User: The target is peptidase M15A from Synergistota: MPINDIRLSPHFKLKEFQCRCCGTVKIHPMLLEALERLRELWGNPIVITSGYRCANHNREVGGAKESRHMKGFAVDVVCIASEQARVSKLAREAGFDQAIPYGVRNFIHLGVWPKD
The starting antibody Fv, numbered sequentially along each chain, is: VH: EVQLQESGPSLVKPSQTLSLTCSVTGDSITSDSWSWIRKFPGNKLEYMGYISKNGGTRYHPSLKSRISITRDTSKNQYYLQLNSVTTEDTATYYCASKDLDVWGAGTTVTVSS VL: DIVLTQSPATLSVTPGDSVSLSCRASQSDIKLLHWYQQKSHESPRLLIKYVSLSMSGIPSRFSGSGSGTDFTLSINSVETEDFGMYFCQQDRMSPTTFGGGTKLEIK

Folding the sequences together gives this model.
Amino acid sequence: MPINDIRLSPHFKLKEFQCRCCGTVKIHPMLLEALERLRELWGNPIVITSGYRCANHNREVGGAKESRHMKGFAVDVVCIASEQARVSKLAREAGFDQAIPYGVRNFIHLGVWPKD
Amino acid sequence: EVQLQESGPSLVKPSQTLSLTCSVTGDSITSDSWSWIRKFPGNKLEYMGYISKNGGTRYHPSLKSRISITRDTSKNQYYLQLNSVTTEDTATYYCASKDLDVWGAGTTVTVSS
Amino acid sequence: DIVLTQSPATLSVTPGDSVSLSCRASQSDIKLLHWYQQKSHESPRLLIKYVSLSMSGIPSRFSGSGSGTDFTLSINSVETEDFGMYFCQQDRMSPTTFGGGTKLEIK
């Protein structure tokens, strides 16, 4: 059985969040809960292009030093440009405090900020 | 419009270093990440590695001991060096954006005595 | 490494035929699977990202589908300009890998 082939919730497995360079993974429960709510509100399958990033991978892709991806607080998800405004609104309703659309690259960065 | 063009020798002798240049026009090389790909005889493609926006590099594990990707932002160029080549390094070499949505025209390099 | 196996190696067709090109992955749930076209004397061209997302400017006769380990590029009514090589590529795990290609040629 592949590493991280573990179902976390109705629509997501742990491996969908793993670092693409090394396979290590962190995911905060608040992120997973917000993603499940977004899945229900949007109604479309969510494809994660980037989840957890280890320090090495985050540096190599030009990520911010304090990137939420390094904490398990963020995902990038596939979204065509024409839907990005609607999905950003749904994401905030779902509990994300960060929804940054990247129109021509067809993805949205979604982040949570757990208190404490 | 972003355009990429490879340049360098078409023939390299075994044990020498293969050095190629990619010239980028229509965008600054610091605004994206840039890669090198090669296609062997027989149509096999290999993603050799990339240089990121911030200058960090990632290399294919099989090449890590012999490959170097660098850039010169003042010339808007990035480079491939592949050390200690053998005839198995004969291929068409392409520069491309990291996500492979923009490609250069390719340059064929033969490694032969 | 994730291995991508494309089949058939060569597919000979007449313009107007509809065809399907197969890509099989050594691991399931890839989802970050992309398709490229390379015509003679040209560089590769990105057709499809993320299994089924068509790039801007790609003719509607091209479509992608699949799940698990099995992925398909479909071409409805092949045109003479479609002959060439087709490659799948995965970006789920490093290193990024390509399939061995399918040559689409005139019968």
Every structure and binding outcome here comes from computation, not measurement.

Identify the impact of light-chain S52→K on binding strength.

Reply: Predicted binding strength is essentially unaffected. Neither serine nor lysine makes steady contact with the target from this CDR-L2 position. The starting design remains the parent sequence.

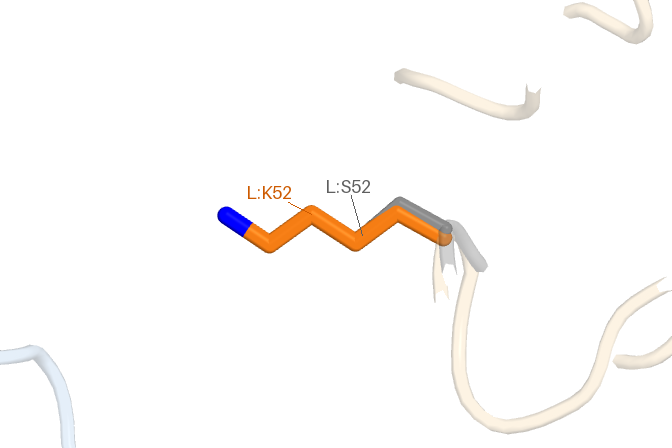
Light-chain S52→K, with the old side chain gray and the new one orange; target residues, otherwise blue, are too distant to appear. Throughout, dashed lines are the polar contacts of just the one model drawn; the text goes by what most predictions agree on, which may be fewer bonds.

User: How does light-chain T96→Y look for binding?

Reply: Unremarkable, with predicted binding about the same. In CDR-L3, threonine hydrogen-bonds to target R20, which tyrosine only grazes. New contacts, including light-chain L32 against R20, may offset the loss. The edit is not kept.

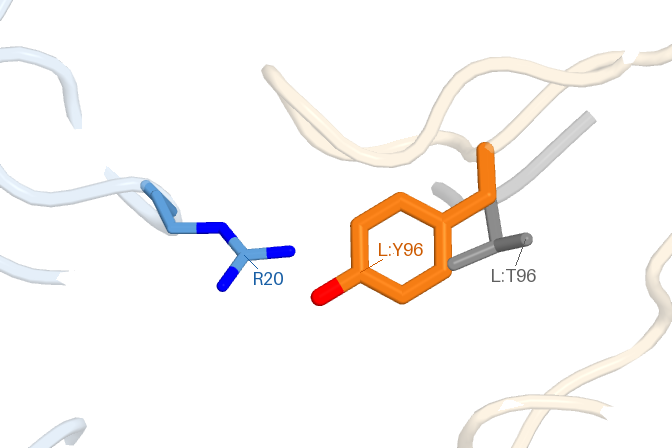
Light-chain T96→Y beside target R20.

User: Tell me whether light-chain D29→F affects binding.

Reply: It seems to: predicted binding weakens sharply. This CDR-L1 aspartate forms salt bridges with target K13 and K15, which phenylalanine cannot do. That may explain the drop, though the variant cannot be placed reliably on the target. D29 stays.

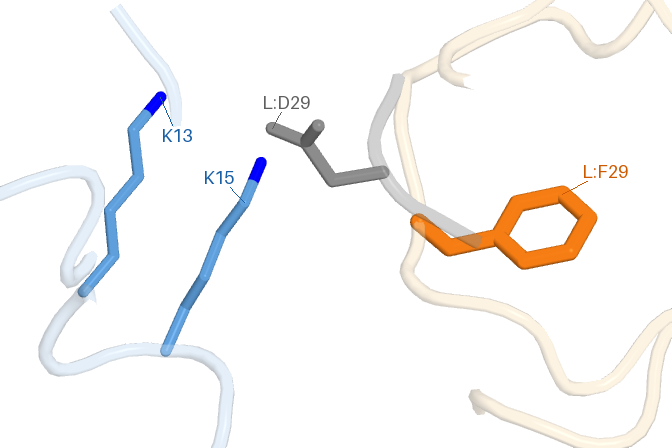
Light-chain D29→F, overlaid on the parent's pose, with target K13 and K15.

User: What is the impact of heavy-chain S33→L?

Reply: Predicted binding strength increases. The CDR-H1 serine has no steady partner, whereas leucine rests against target V61, a hydrophobic match that probably helps. Heavy-chain K53 also gains contact with V61, although heavy-chain N54 loses its hydrogen bond to target R59. This design becomes the parent sequence.

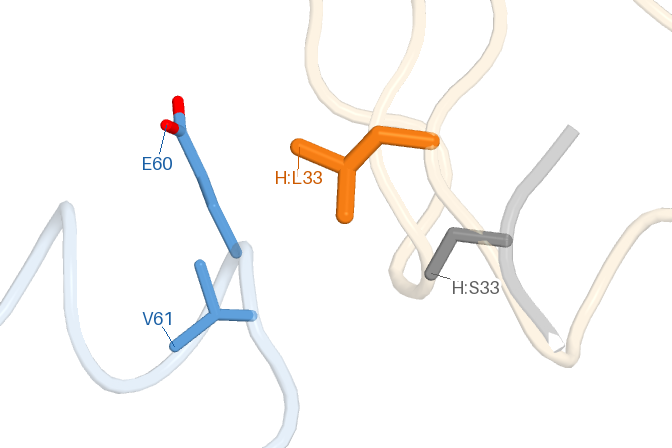
Heavy-chain S33→L with target E60 and V61.

User: How does light-chain R92→E look?

Reply: Promising: modelled binding improves. The CDR-L3 arginine only brushes target K15, E16, R20 and I48. Glutamate makes a salt bridge and a backbone hydrogen bond to R20, while light-chain D91 gives up its own backbone bond there. Replacing a like charge with an opposite one plausibly drives the gain. The edit is carried forward.

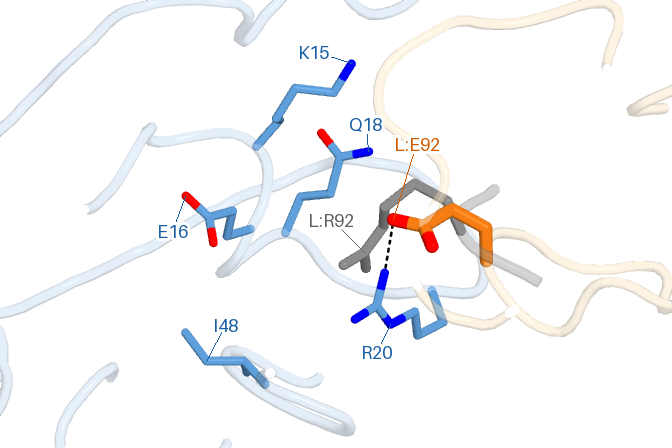
Light-chain R92→E with target K15, E16, R20 and I48.

User: Tell me whether heavy-chain D32→N with light-chain M93→L affects binding.

Reply: It seems to: predicted binding improves. In CDR-H1, asparagine drops aspartate's faint contact with target R105. In CDR-L3, leucine keeps methionine's packing against target R20 but not C22. Heavy-chain K53 also gains a backbone hydrogen bond with target E60. Neither edit can be credited alone, and both join the parent sequence.

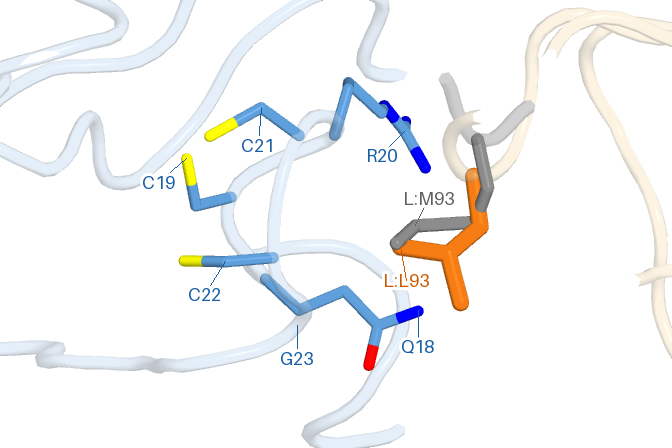
Light-chain M93→L with the target loop from Q18 to G23.

User: Identify the impact of light-chain Y50→Q.

Reply: Predicted binding strength falls steeply. The CDR-L2 tyrosine lies against target T49 and V78, which glutamine hardly reaches, suggesting that the broad ring matters. Light-chain E92 also loses its bonds to target R20. The parent sequence stands.

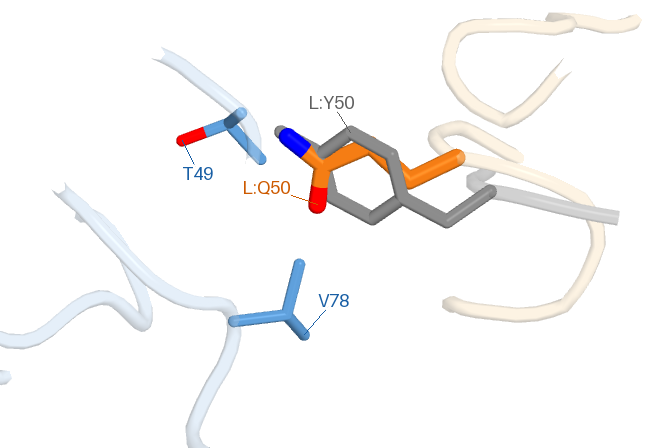
Light-chain Y50→Q with target T49 and V78.

User: How does light-chain L32→I look?

Reply: Poor; modelled binding deteriorates greatly. This CDR-L1 leucine packs against target R20 and T49. Isoleucine merely skims them, and the bonds from light-chain E92 to R20 disappear. With size unchanged, branching nearer the backbone probably spoils the fit. L32 stays.

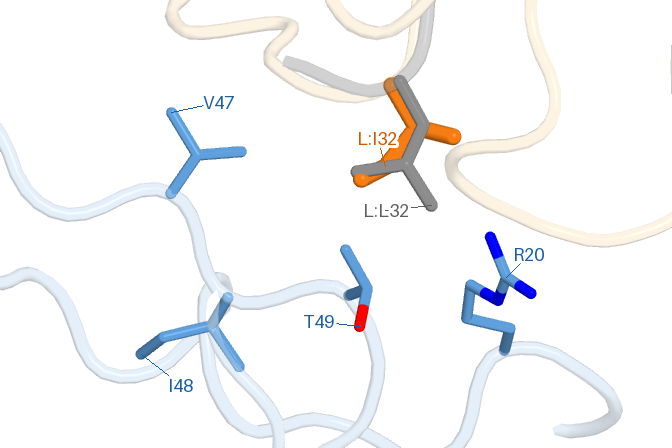
Light-chain L32→I with target R20, V47, I48 and T49.

User: Tell me whether heavy-chain S52→N affects binding.

Reply: It seems to: predicted binding is much weaker. Both residues pack against target E60 from CDR-H2, and asparagine adds hydrogen bonds to the backbone of target R59 and E60. However, heavy-chain Y50 and K53 lose theirs to E60, so the larger side chain may displace its neighbours. Serine is retained.

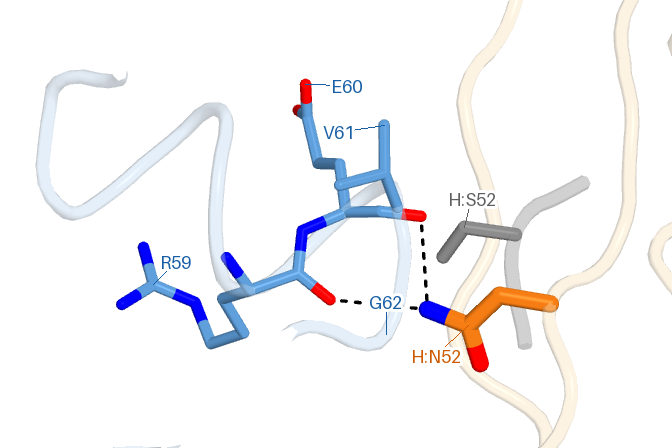
Heavy-chain S52→N with target R59 through G62.

User: What is the impact of heavy-chain L33→V with light-chain S28→I?

Reply: Computed binding strength decreases sharply. Valine loses leucine's now slight contact with target E60 and V61, while isoleucine in CDR-L1 preserves serine's backbone hydrogen bond to target K15. Bonds from heavy-chain K53 to target E60 and light-chain E92 to target R20 also vanish. The edits' effects cannot be separated, and neither is kept.

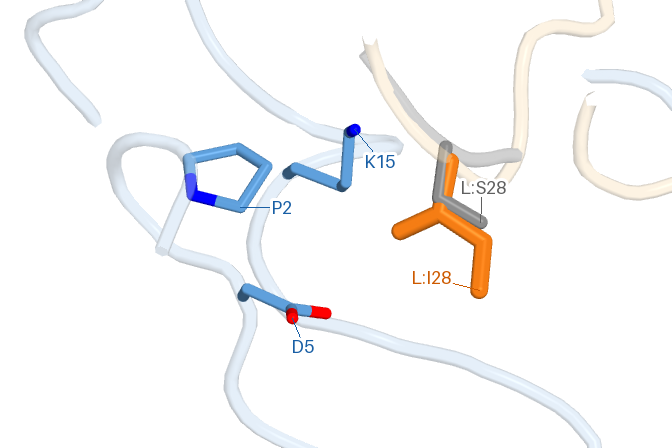
Light-chain S28→I with target P2, D5 and K15.

User: How does heavy-chain K53→R with light-chain S94→T look?

Reply: Poor; predicted binding is far weaker. In CDR-H2, arginine gives up lysine's contacts with target E60 and V61 and approaches target R105, a like charge. In CDR-L3, threonine keeps the backbone bond with target R20 but loses serine's packing against C21. Either edit could be responsible, and both are dropped.

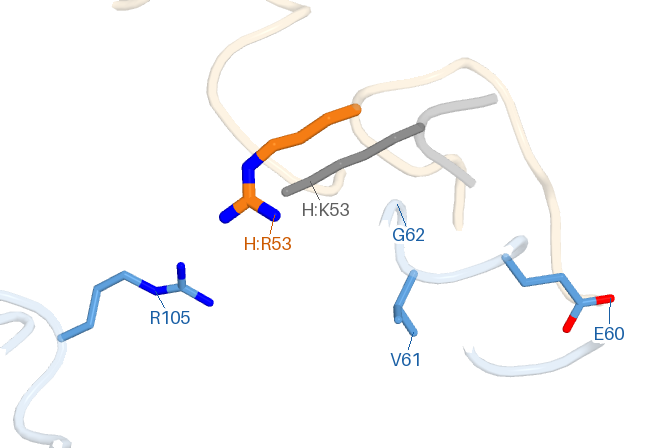
Heavy-chain K53→R with target E60, V61, G62 and R105.

User: Tell me whether light-chain Y50→N affects binding.

Reply: It seems to: modelled binding weakens greatly. Like glutamine, asparagine scarcely meets target T49 and V78, again suggesting that a smaller polar amide cannot replace the ring's packing surface. Tyrosine stays.

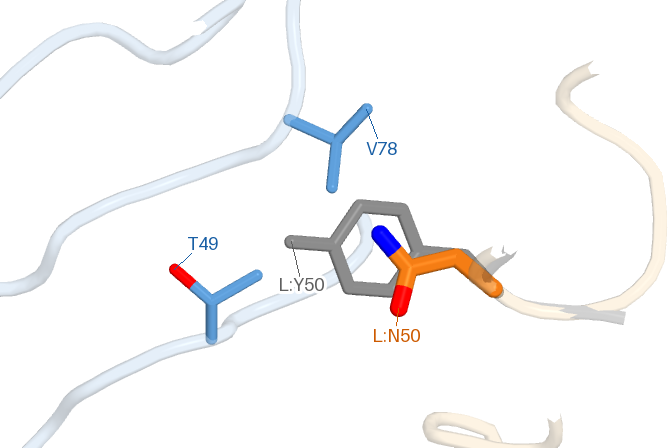
Light-chain Y50→N with target T49 and V78.

User: Identify the impact of heavy-chain L33→P.

Reply: Predicted binding strength drops steeply. Proline loses leucine's light touch on target E60 and V61, and heavy-chain Y50 and K53 lose contacts with E60. Its constrained backbone may reshape CDR-H1 and disturb the adjacent loop. The parent sequence is unchanged.

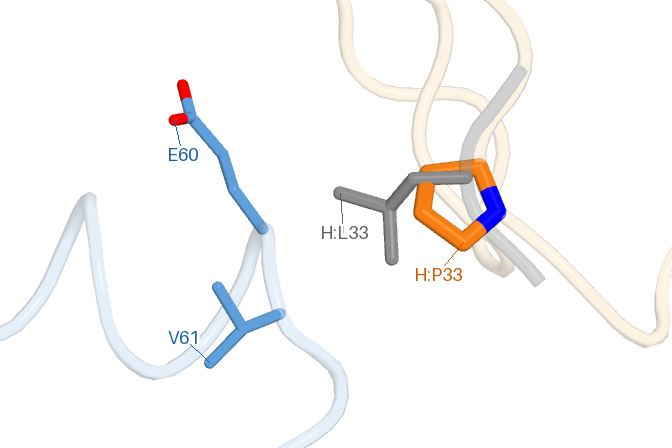
Heavy-chain L33→P with target E60 and V61.

User: How does light-chain L32→V look?

Reply: Poor; computed binding deteriorates severely. No dependable pose emerges, so contacts cannot explain the result. Valine is shorter than leucine and branches like isoleucine, so it may miss target R20 and T49. Leucine is retained.

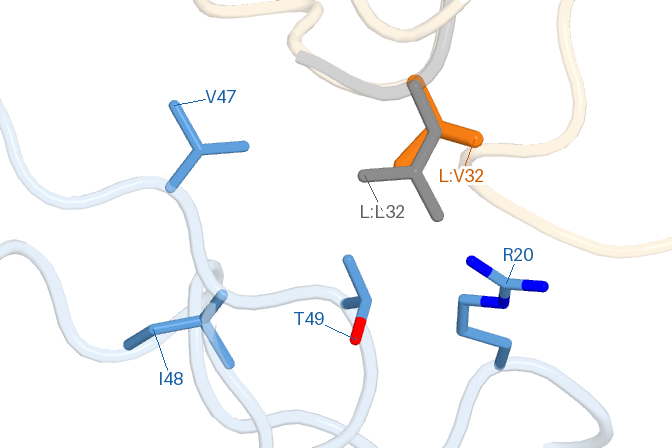
Light-chain L32→V with target R20, V47, I48 and T49.

User: Tell me whether heavy-chain L33→Y affects binding.

Reply: It seems to: predicted binding weakens sharply. Tyrosine engages target V61 more closely than leucine, packing against it and hydrogen-bonding to its backbone. Yet heavy-chain Y50 and K53 lose contacts with target E60, perhaps because the ring crowds the site. The edit is discarded.

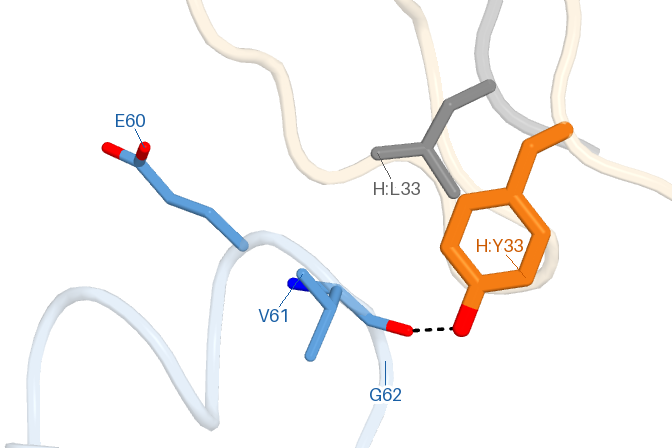
Heavy-chain L33→Y with target E60, V61 and G62.

User: What is the impact of heavy-chain S52→P with heavy-chain N54→T?

Reply: Modelled binding strength decreases greatly. Within CDR-H2, proline still packs against target E60, and threonine grazes target R59 much as asparagine does. These small local changes explain little, but heavy-chain Y50 loses its packing against E60, and light-chain E92 its bonds to target R20. Neither edit can be singled out, and neither is kept.

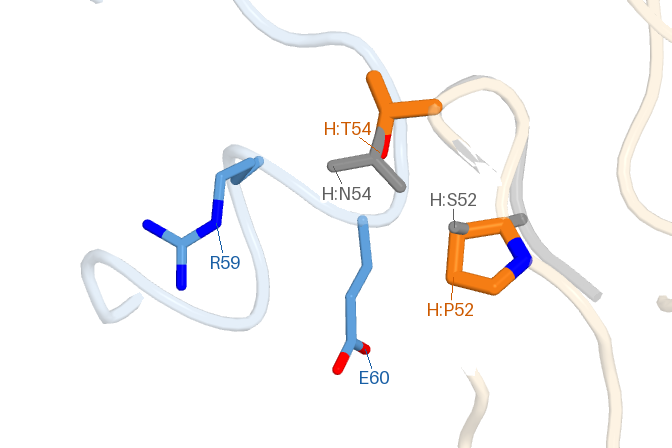
Heavy-chain S52→P and N54→T with target R59 and E60.

User: How does heavy-chain K53→Y look?

Reply: Poor; predicted binding deteriorates. Tyrosine keeps the packing against target V61 and extends it to G62, but the backbone hydrogen bond with E60 is lost. The added surface apparently does not compensate, and lysine stays.

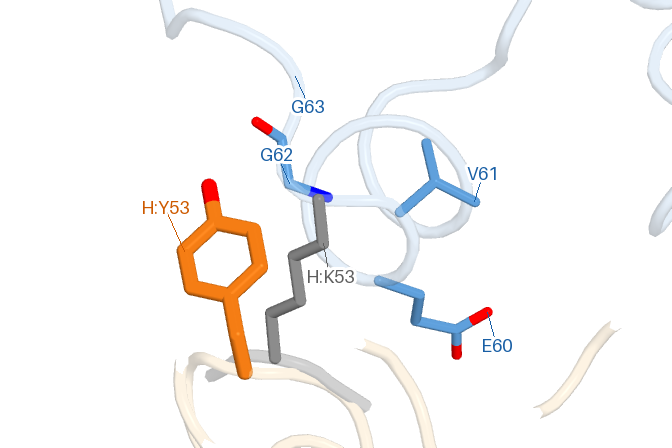
Heavy-chain K53→Y with target E60 through G63.

User: Which design comes out best, and what does this target want from a binder?

Reply: The best carries heavy-chain D32→N and S33→L with light-chain R92→E and M93→L. It has a confidently modelled interface and is predicted to bind far better than the start: VH: EVQLQESGPSLVKPSQTLSLTCSVTGDSITSNLWSWIRKFPGNKLEYMGYISKNGGTRYHPSLKSRISITRDTSKNQYYLQLNSVTTEDTATYYCASKDLDVWGAGTTVTVSS VL: DIVLTQSPATLSVTPGDSVSLSCRASQSDIKLLHWYQQKSHESPRLLIKYVSLSMSGIPSRFSGSGSGTDFTLSINSVETEDFGMYFCQQDELSPTTFGGGTKLEIK

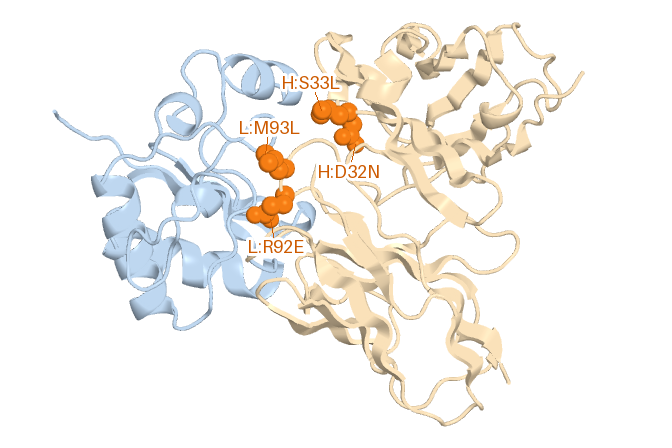
The final complex, with the target pale blue, the binder pale orange and side chains that differ from the start as orange spheres.

On the light chain, the predictions favor surrounding target R20 with an acidic residue at 92, leucine at 32, nonpolar packing at 93 and a backbone hydrogen bond from 94. They also favor tyrosine at 50 against target T49 and V78, and aspartate at 29 near target K13.

On the heavy chain, they favor holding target E60 with a hydrogen bond from Y50, a small serine at 52, the backbone of K53 and a salt bridge from R58. Position 33, near target V61, does better with leucine than with serine, proline or tyrosine.

They argue against amides at light-chain 50, β-branched residues at light-chain 32 and phenylalanine at light-chain 29. They also disfavor edits that add a local contact at the expense of the existing bonds to target E60.